The target is a BsuPI domain-containing protein, annotated as an intracellular proteinase inhibitor, from a Nitrososphaerota archaeon; the sequence shown may be just one domain. Its binding site runs along two β-strands and the loops around them.

Target sequence: MKLNSNLKSGTLSFPHSPSDQLRITAVTTVGSSLHPLEKAPASNARLLDSSGNTLNKVAVNQQIQIVSDITNREDRDQPFSYLVQIQDSNGITLSLSWITGALSSNQALILSQSWMPKATGIYTAQIFVWQSIVNPNALSPSLTLQIPVT

Starting design, a 64-residue minibinder: DYYRPEKLTPEKESDNTWVVIAPENSLSVTVKAEYSDGTILTLTYDIPEEYRDGPFELIIINEQ

This is the structural model for those sequences.
Amino acid sequence: MKLNSNLKSGTLSFPHSPSDQLRITAVTTVGSSLHPLEKAPASNARLLDSSGNTLNKVAVNQQIQIVSDITNREDRDQPFSYLVQIQDSNGITLSLSWITGALSSNQALILSQSWMPKATGIYTAQIFVWQSIVNPNALSPSLTLQIPVT
Amino acid sequence: DYYRPEKLTPEKESDNTWVVIAPENSLSVTVKAEYSDGTILTLTYDIPEEYRDGPFELIIINEQ
Repeated sequence: MKLNSNLKSGTLSFPHSPSDQLRITAVTTVGSSLHPLEKAPASNARLLDSSGNTLNKVAVNQQIQIVSDITNREDRDQPFSYLVQIQDSNGITLSLSWITGALSSNQALILSQSWMPKATGIYTAQIFVWQSIVNPNALSPSLTLQIPVT
Repeated sequence: DYYRPEKLTPEKESDNTWVVIAPENSLSVTVKAEYSDGTILTLTYDIPEEYRDGPFELIIINEQ
């Protein structure tokens, strides 16, 4: 057998069998070629009302959607969780909500989580994309969105 | 880092030899051999870090 001298190679030997009847299966453990934070990046974070109109301010008791565009940049299925954390001006978490799914290779989705403010103030939404809730490996840089409520 | 299993397709080169190509960024290849008597052996080849920046050829041999 003539090896290709341009490839790095190795050999794995199995104990004797007098037959060519060995059934061989092989699985590699492979890393992603993308930086982890580039695997499913979120972008275009925005506030929408229930009709899909963009908001730059919010009223007390107005239900809003915290929306981002997510793109799976990998060449395979990517499980994800889209998380939104709402904090008040003192950094106290008022809400943490998420949706879980999977994106096909190069698929993009528009994802949202709803929130209804109960008091005036300036709130901060932090947006995360993780592989899953139980395996919270980040797939995107976090995004931050200010929510002024009057 | 994120790592996932990926199935490889062995190509039979001779009566006693198979070849698989592991893609770049592979840490290891795990190979299962099923013998005709029902015995199953599983071996893992750890790919040296310096060989992971391109594809890696693993030659699988039934020893004589």

Binder strands pair backbone to backbone with target residues K8–F14 and R23–S32. All structures and binding effects here are computed by a model, not measured. Each trial makes one or more swaps in the parent, the best design so far.

Trial 1. What does V29I do, in a binder strand?

Prediction: The modelled interaction is essentially unchanged. Valine only grazes target A26, V27 and T28, and so does isoleucine, so the extra carbon appears to find little use. The parent stays.

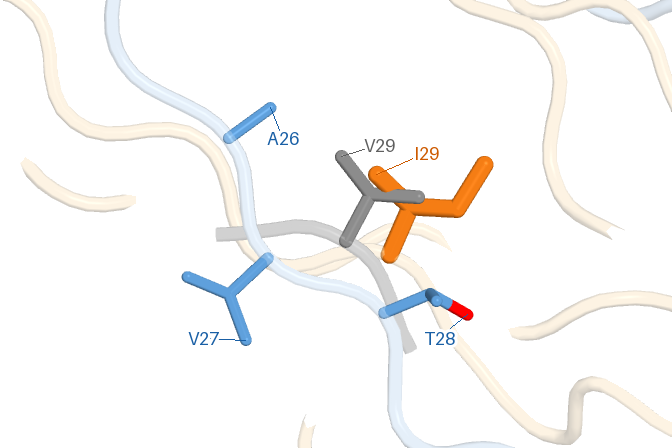
V29I beside target A26, V27 and T28, with the old side chain gray, the new one orange and target residues blue. Dashes in these pictures mark polar contacts in a single prediction; a bond that most other predictions lack is treated as absent in the text.

Trial 2. How does the strand swap L43K fare?

Prediction: Modelled strength holds level, and the swap is not kept. Lysine lies against target L12 and F14 as leucine does, and adds a hydrogen bond to the backbone of target S13. Its long hydrocarbon stem can plausibly stand in for leucine.

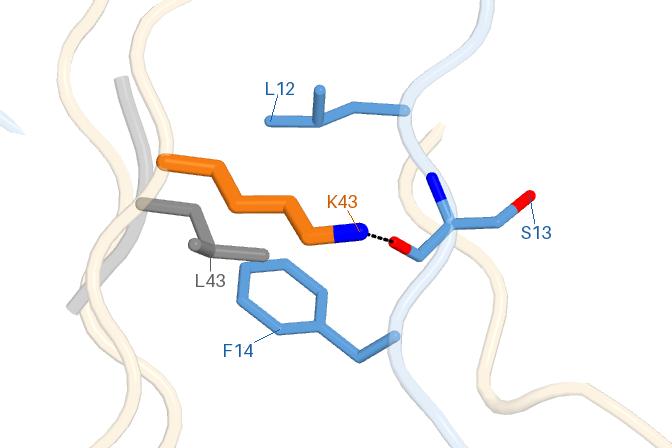
L43K with target L12, S13 and F14.

Trial 3. What follows from E6Y and I61Y in strands, with P10I in a loop?

Prediction: The modelled interaction gets weaker, so all are dropped. Both tyrosines preserve the backbone pairing, with Y61 shifting its side-chain contact from target T11 to S13. Binder I10 extends from target I24 to T25 and A26, while binder P23 loses target V30 and binder I60 loses target I24. The bulky rings may disturb neighbouring packing, but no swap can be singled out.

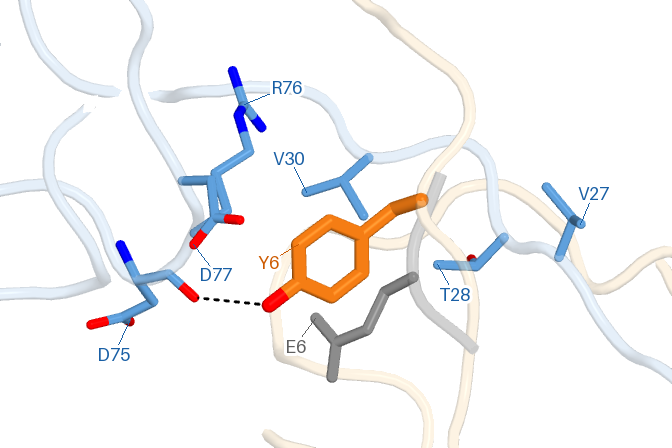
E6Y among target T28, V30, D75 and R76.

Trial 4. What about L41T, Y45W and E57L, all in strands?

Prediction: The result is a weaker modelled interaction, and the parent stands. The shorter T41 still meets target F14 but loses P15. Binder W45 newly reaches target L12 and hydrogen-bonds to the T11 backbone, and binder L57 adds target L3. Lost hydrophobic cover at 41 could outweigh these additions, though that is not tested separately.

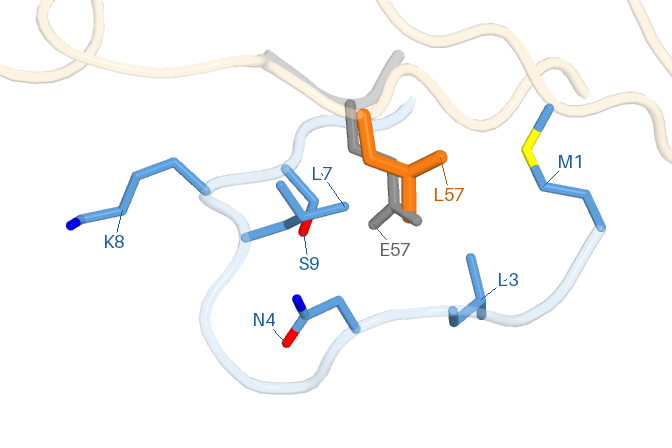
E57L near target L3, L7, K8 and S9.

Trial 5. What happens when P10L is paired with E57K?

Prediction: The modelled interaction weakens, and neither is kept. Binder L10 adds target T25 and A26 to proline's contact with I24. Binder K57 retains glutamate's contacts, including backbone bonds to target K8 and G10. A positive charge near target K8 may be unhelpful, but the contacts give no clear cause.

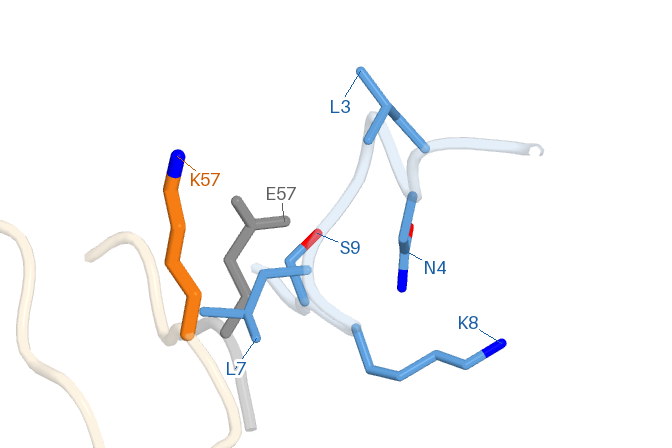
E57K near target L7, K8 and S9.

Trial 6. How do the strand swaps R4T and L43K combine with Y51D in a loop?

Prediction: The modelled interaction gets stronger, and this design becomes the parent. Binder R4 sits near the like charge of target R76; threonine removes that pairing, keeps the backbone bond to target V30 and touches P36. Binder D51 forms a salt bridge with target K8, which tyrosine only leans against. Nearby, binder P5 and E6 gain hydrogen bonds to target N137 and Q131, respectively.

L43K again bonds to the target S13 backbone. Since it makes no difference alone, better charge matching at 4, 51 or both is a likely explanation.

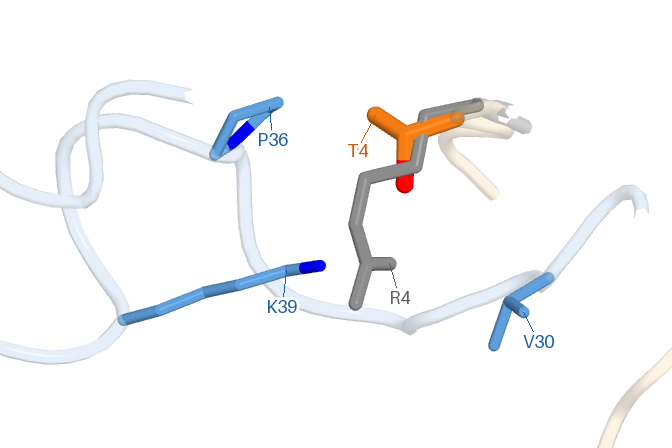
R4T with target V30, P36 and K39, the old binder laid onto the new pose.

Trial 7. What comes of K32E and E34Q, along one strand?

Prediction: There is no appreciable change in modelled strength, so the parent remains. Binder positions 32 and 34 keep their backbone bonds to target T25 and R23, respectively. Such bonds need no particular side chain, which may explain the tolerance.

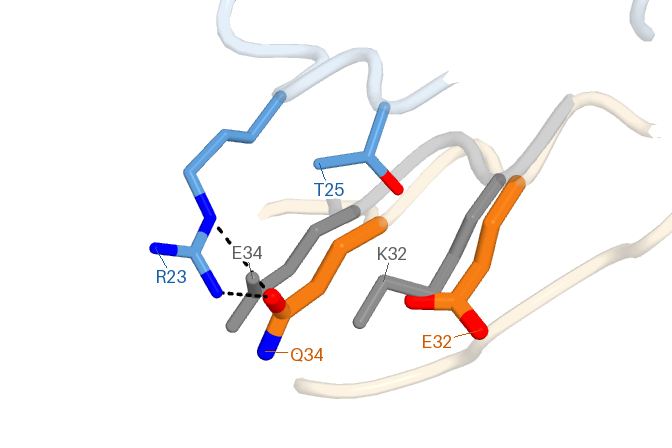
E34Q and K32E opposite target R23 and T25.

Trial 8. What is the effect of Y35K and Y45I, both in strands?

Prediction: The modelled interaction stays about the same, and neither is adopted. Binder K35 still touches target S17 but gives up L22 and tyrosine's hydrogen bond to the P15 backbone. Binder I45 keeps target L12 while losing G10 and T11. Neither aromatic ring seems essential.

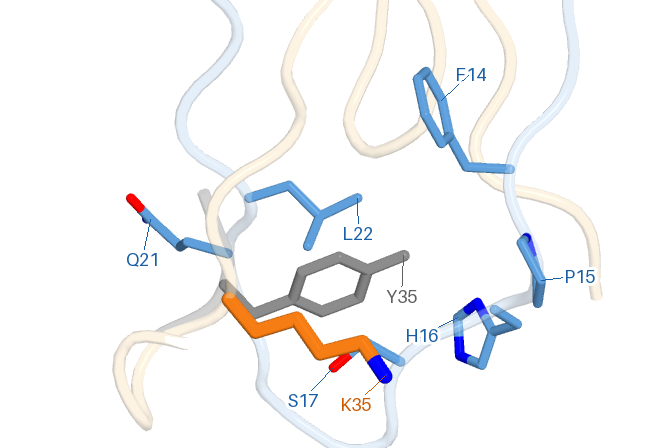
Y35K near target P15, S17 and L22.

Trial 9. How do I61V and E63D fare, near the binder's C-terminus?

Prediction: Modelled binding is steady, leaving the parent in place. Binder V61 keeps its backbone bonds to target L12 and F14 and touches S13 as well as T11. The shorter D63 loses its packing against target S13–P15 and the bond to H16, but stays paired with F14. The backbone probably matters most here.

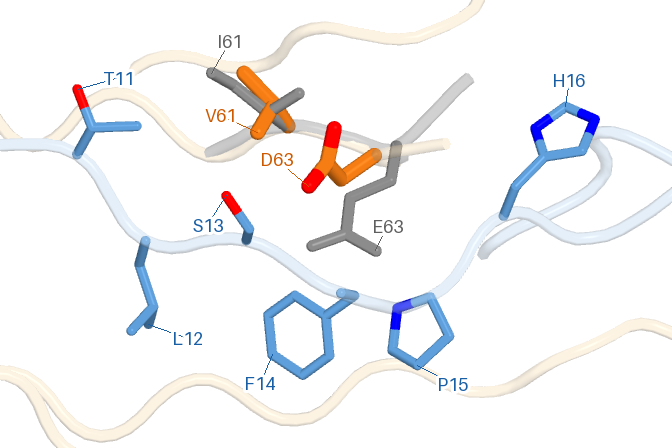
I61V and E63D along target T11 to H16.

Trial 10. What does E6T do, in the binder's first strand?

Prediction: It strengthens the modelled interaction and is carried forward. Threonine keeps the backbone bond to target T28 and a hydrogen bond to Q131, while binder T4 gains contact with target N137. Glutamate's salt bridge to target R76 and its packing against V30 and Q131 disappear, so contacts alone do not explain the gain. A compact, β-branched side chain may suit this strand better.

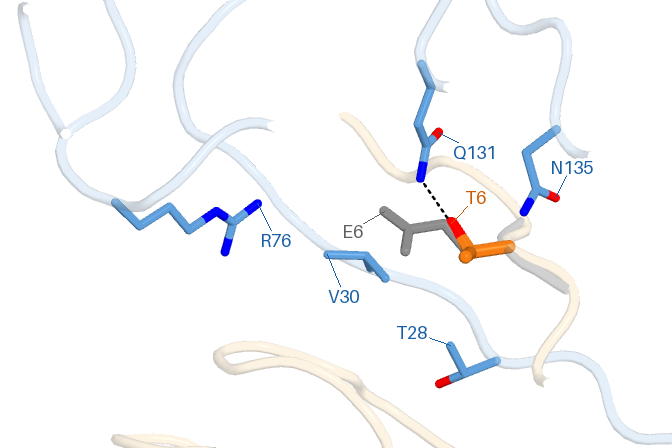
E6T among target T28, V30, R76 and Q131.

Trial 11. What about S28Y, in a binder strand?

Prediction: The modelled interaction is neither stronger nor weaker, and serine stays. Tyrosine preserves the bonds to target T28 and T29 and adds packing and a hydrogen bond at T29, while binder N25 stops leaning against target G31. There appears to be room for a ring, but no net reward.

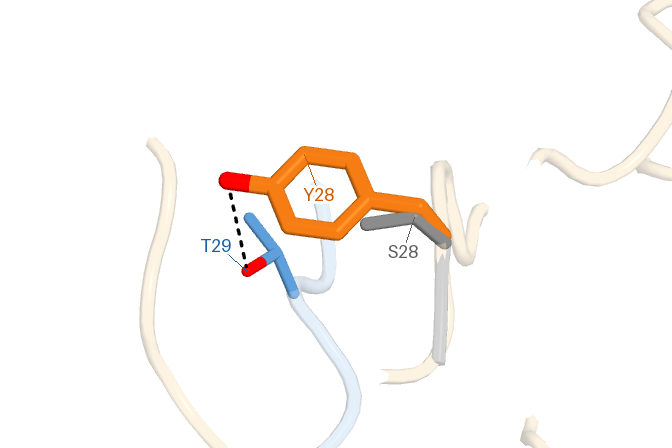
S28Y beside target T29.

Trial 12. What follows from the strand swaps K12Q, E34D and I60A?

Prediction: Modelled strength hardly moves, and none is kept. Binder position 12 loses only a marginal contact with target D20, and D34 makes the same salt bridge to target R23 as glutamate. Alanine at 60 gives up isoleucine's close fit against target F14 and I24, but binder V31 now reaches I24, perhaps compensating.

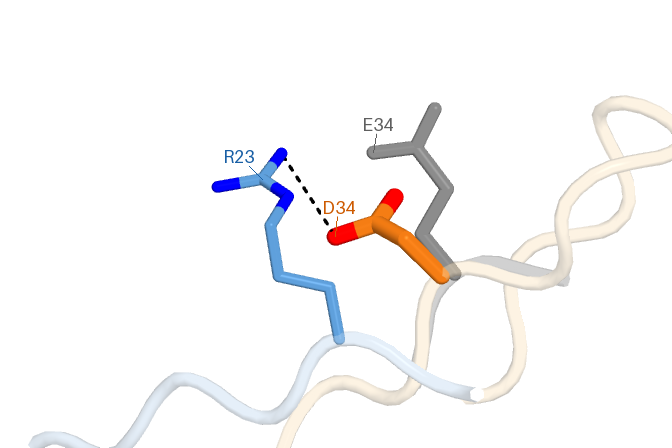
E34D beside target R23.

Trial 13. How do P10L and E57K fare in the current parent?

Prediction: Once more the modelled interaction gets weaker, and the pair is dropped. Binder L10 adds target T25, and K57 keeps glutamate's contacts. Elsewhere, binder E34 loses its salt bridge to target R23 and binder Y45 loses target L12. Those losses may contribute, though neither swap is isolated.

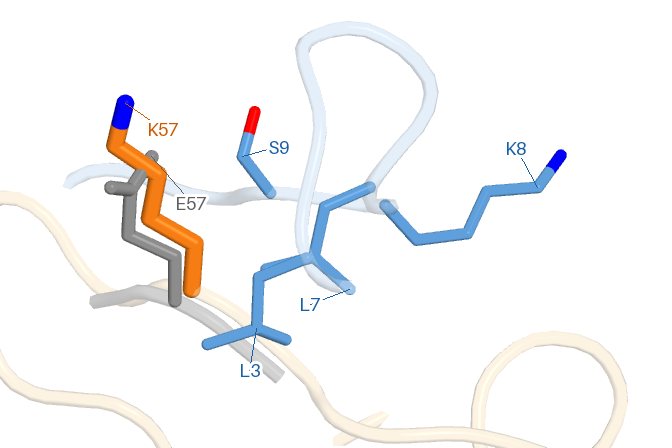
E57K with target L3, L7, K8 and S9.

Trial 14. What does I61S do by itself?

Prediction: It leaves the modelled interaction much as it is and is not retained. Serine loses isoleucine's contact with target T11, and binder E63 loses its backbone bond to target F14. Position 61 remains paired with target L12 and F14, suggesting that its hydrophobic side chain is dispensable.

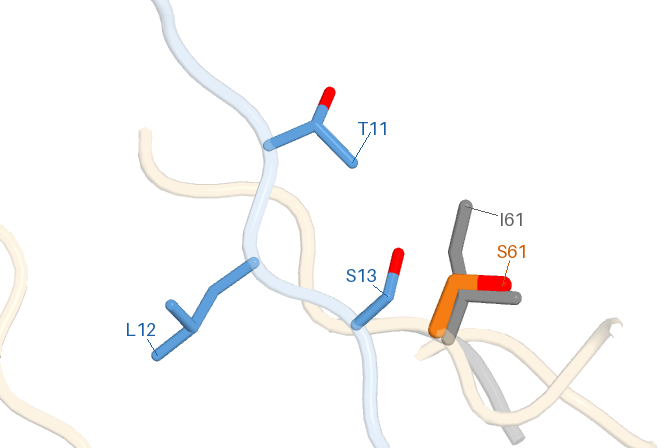
I61S beside target T11, L12 and S13.

Trial 15. And I61S together with E57K?

Prediction: Modelled strength is again level, so the parent holds. Both positions keep their backbone pairing, and binder S61 trades contact with target T11 for a hydrogen bond to S13. Lysine at 57 therefore does not always carry a visible cost.

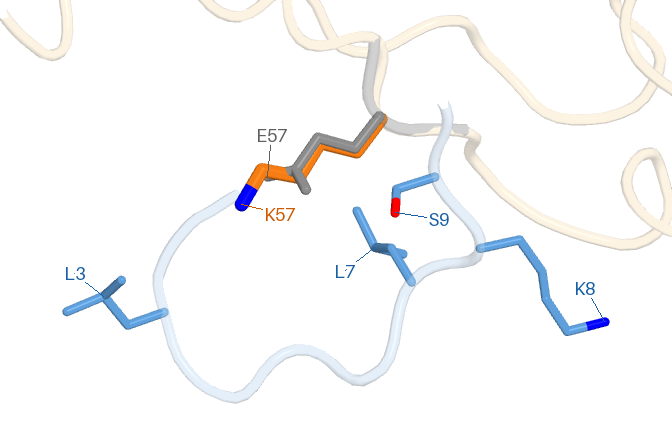
E57K alongside target L7, K8 and S9.

Trial 16. What happens with the loop swaps P10L and N25G?

Prediction: A stronger modelled interaction makes this the new parent. Binder L10 covers target T25 as well as I24. Binder G25 sheds asparagine's side-chain contacts with target G31 but keeps the backbone bond, and binder T6 and P23 settle against target T28. Glycine may let the loop turn with less strain. P10L also appears in weaker designs, so the credit belongs to the pair.

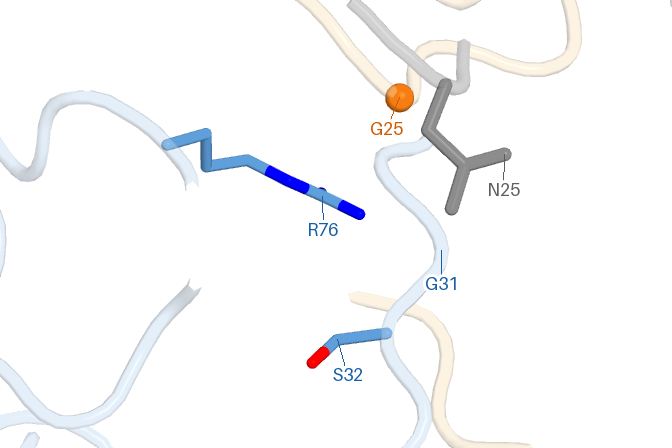
N25G near target G31, S32 and R76.

Trial 17. What comes of L10R and E24Q in loops, with E34R in a strand?

Prediction: The modelled interaction gets much weaker, and all are discarded. Binder R10 hydrogen-bonds to the backbone of target I24 but loses T25. Binder Q24 still touches target R76 and removes a like-charge pairing with D75. Binder R34 keeps its backbone bond to target R23, but puts arginine opposite arginine. Repulsion there, or a charge against hydrophobic I24, could account for the drop, although the contacts do not establish either.

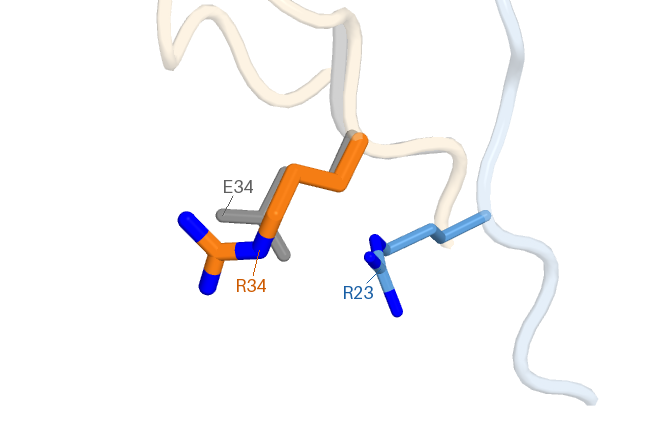
E34R opposite target R23.

Trial 18. How does T6I fare alongside E57K?

Prediction: Modelled strength is about equal to the parent's, and neither is kept. Binder I6 stays paired with target T28 and exchanges threonine's hydrogen bond to Q131 for packing against V30 and Q131. Binder K57 again preserves glutamate's contacts. Isoleucine is also β-branched, so shape may matter more at 6 than the hydroxyl does.

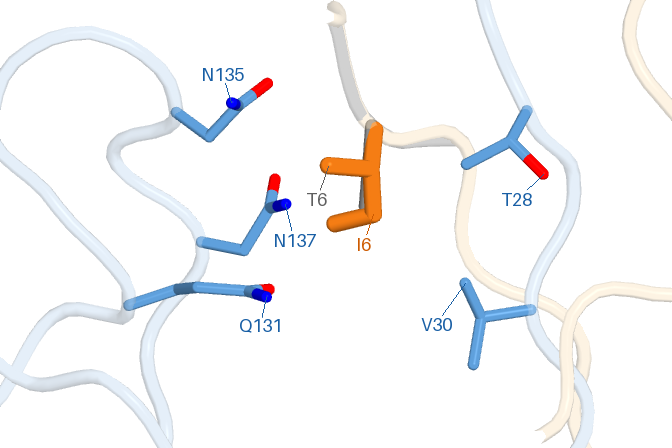
T6I among target T28, V30 and Q131.

The best design overall comes from trial 16 and carries R4T, E6T, P10L, N25G, L43K and Y51D. Its interface is modelled with confidence, and its predicted interaction is far stronger than the starting design's.

Final sequence: DYYTPTKLTLEKESDNTWVVIAPEGSLSVTVKAEYSDGTILTKTYDIPEEDRDGPFELIIINEQ

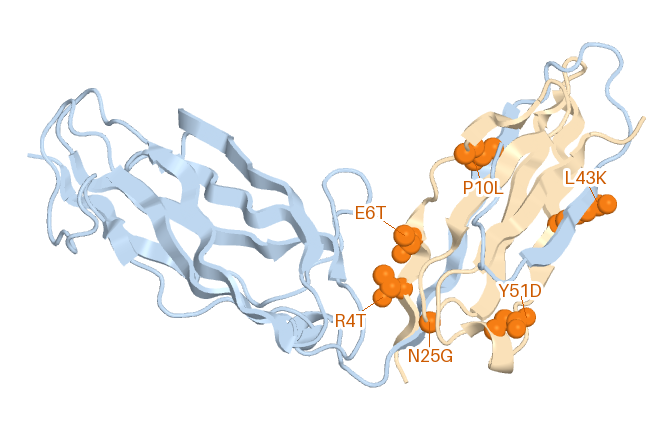
The whole final complex, with the target pale blue, the binder pale orange and side chains that differ from the start as orange spheres.

The predictions favor a binder built on backbone pairing: positions 2–8 and 25–34 along target R23–S32, and 57–63 along target K8–F14. Hydrophobic side chains accompany that pairing, with binder V31, A33, L41, L58 and I60 around target L12 and F14, and W18 against target L22 and I24. Most of these are never varied, so their roles are inferred from contacts.

For side chains, the predictions favor β-branched residues at binder position 6, with threonine the clearest case. As parts of combinations, they favor a small neutral residue at 4, an acid at 51 facing target K8, and leucine at 10 with glycine at 25. Positions 28, 29, 43 and 61 tolerate the single swaps tried, and 34 accepts acidic or neutral residues.

The patterns to avoid, each seen only in grouped swaps, are arginines at 10 and 34, tyrosines at 6 and 61, P10L with E57K, and the set that trims L41. A positive charge at 4, near target R76, also looks unfavorable. Extra contacts alone are a poor guide to a stronger modelled interaction.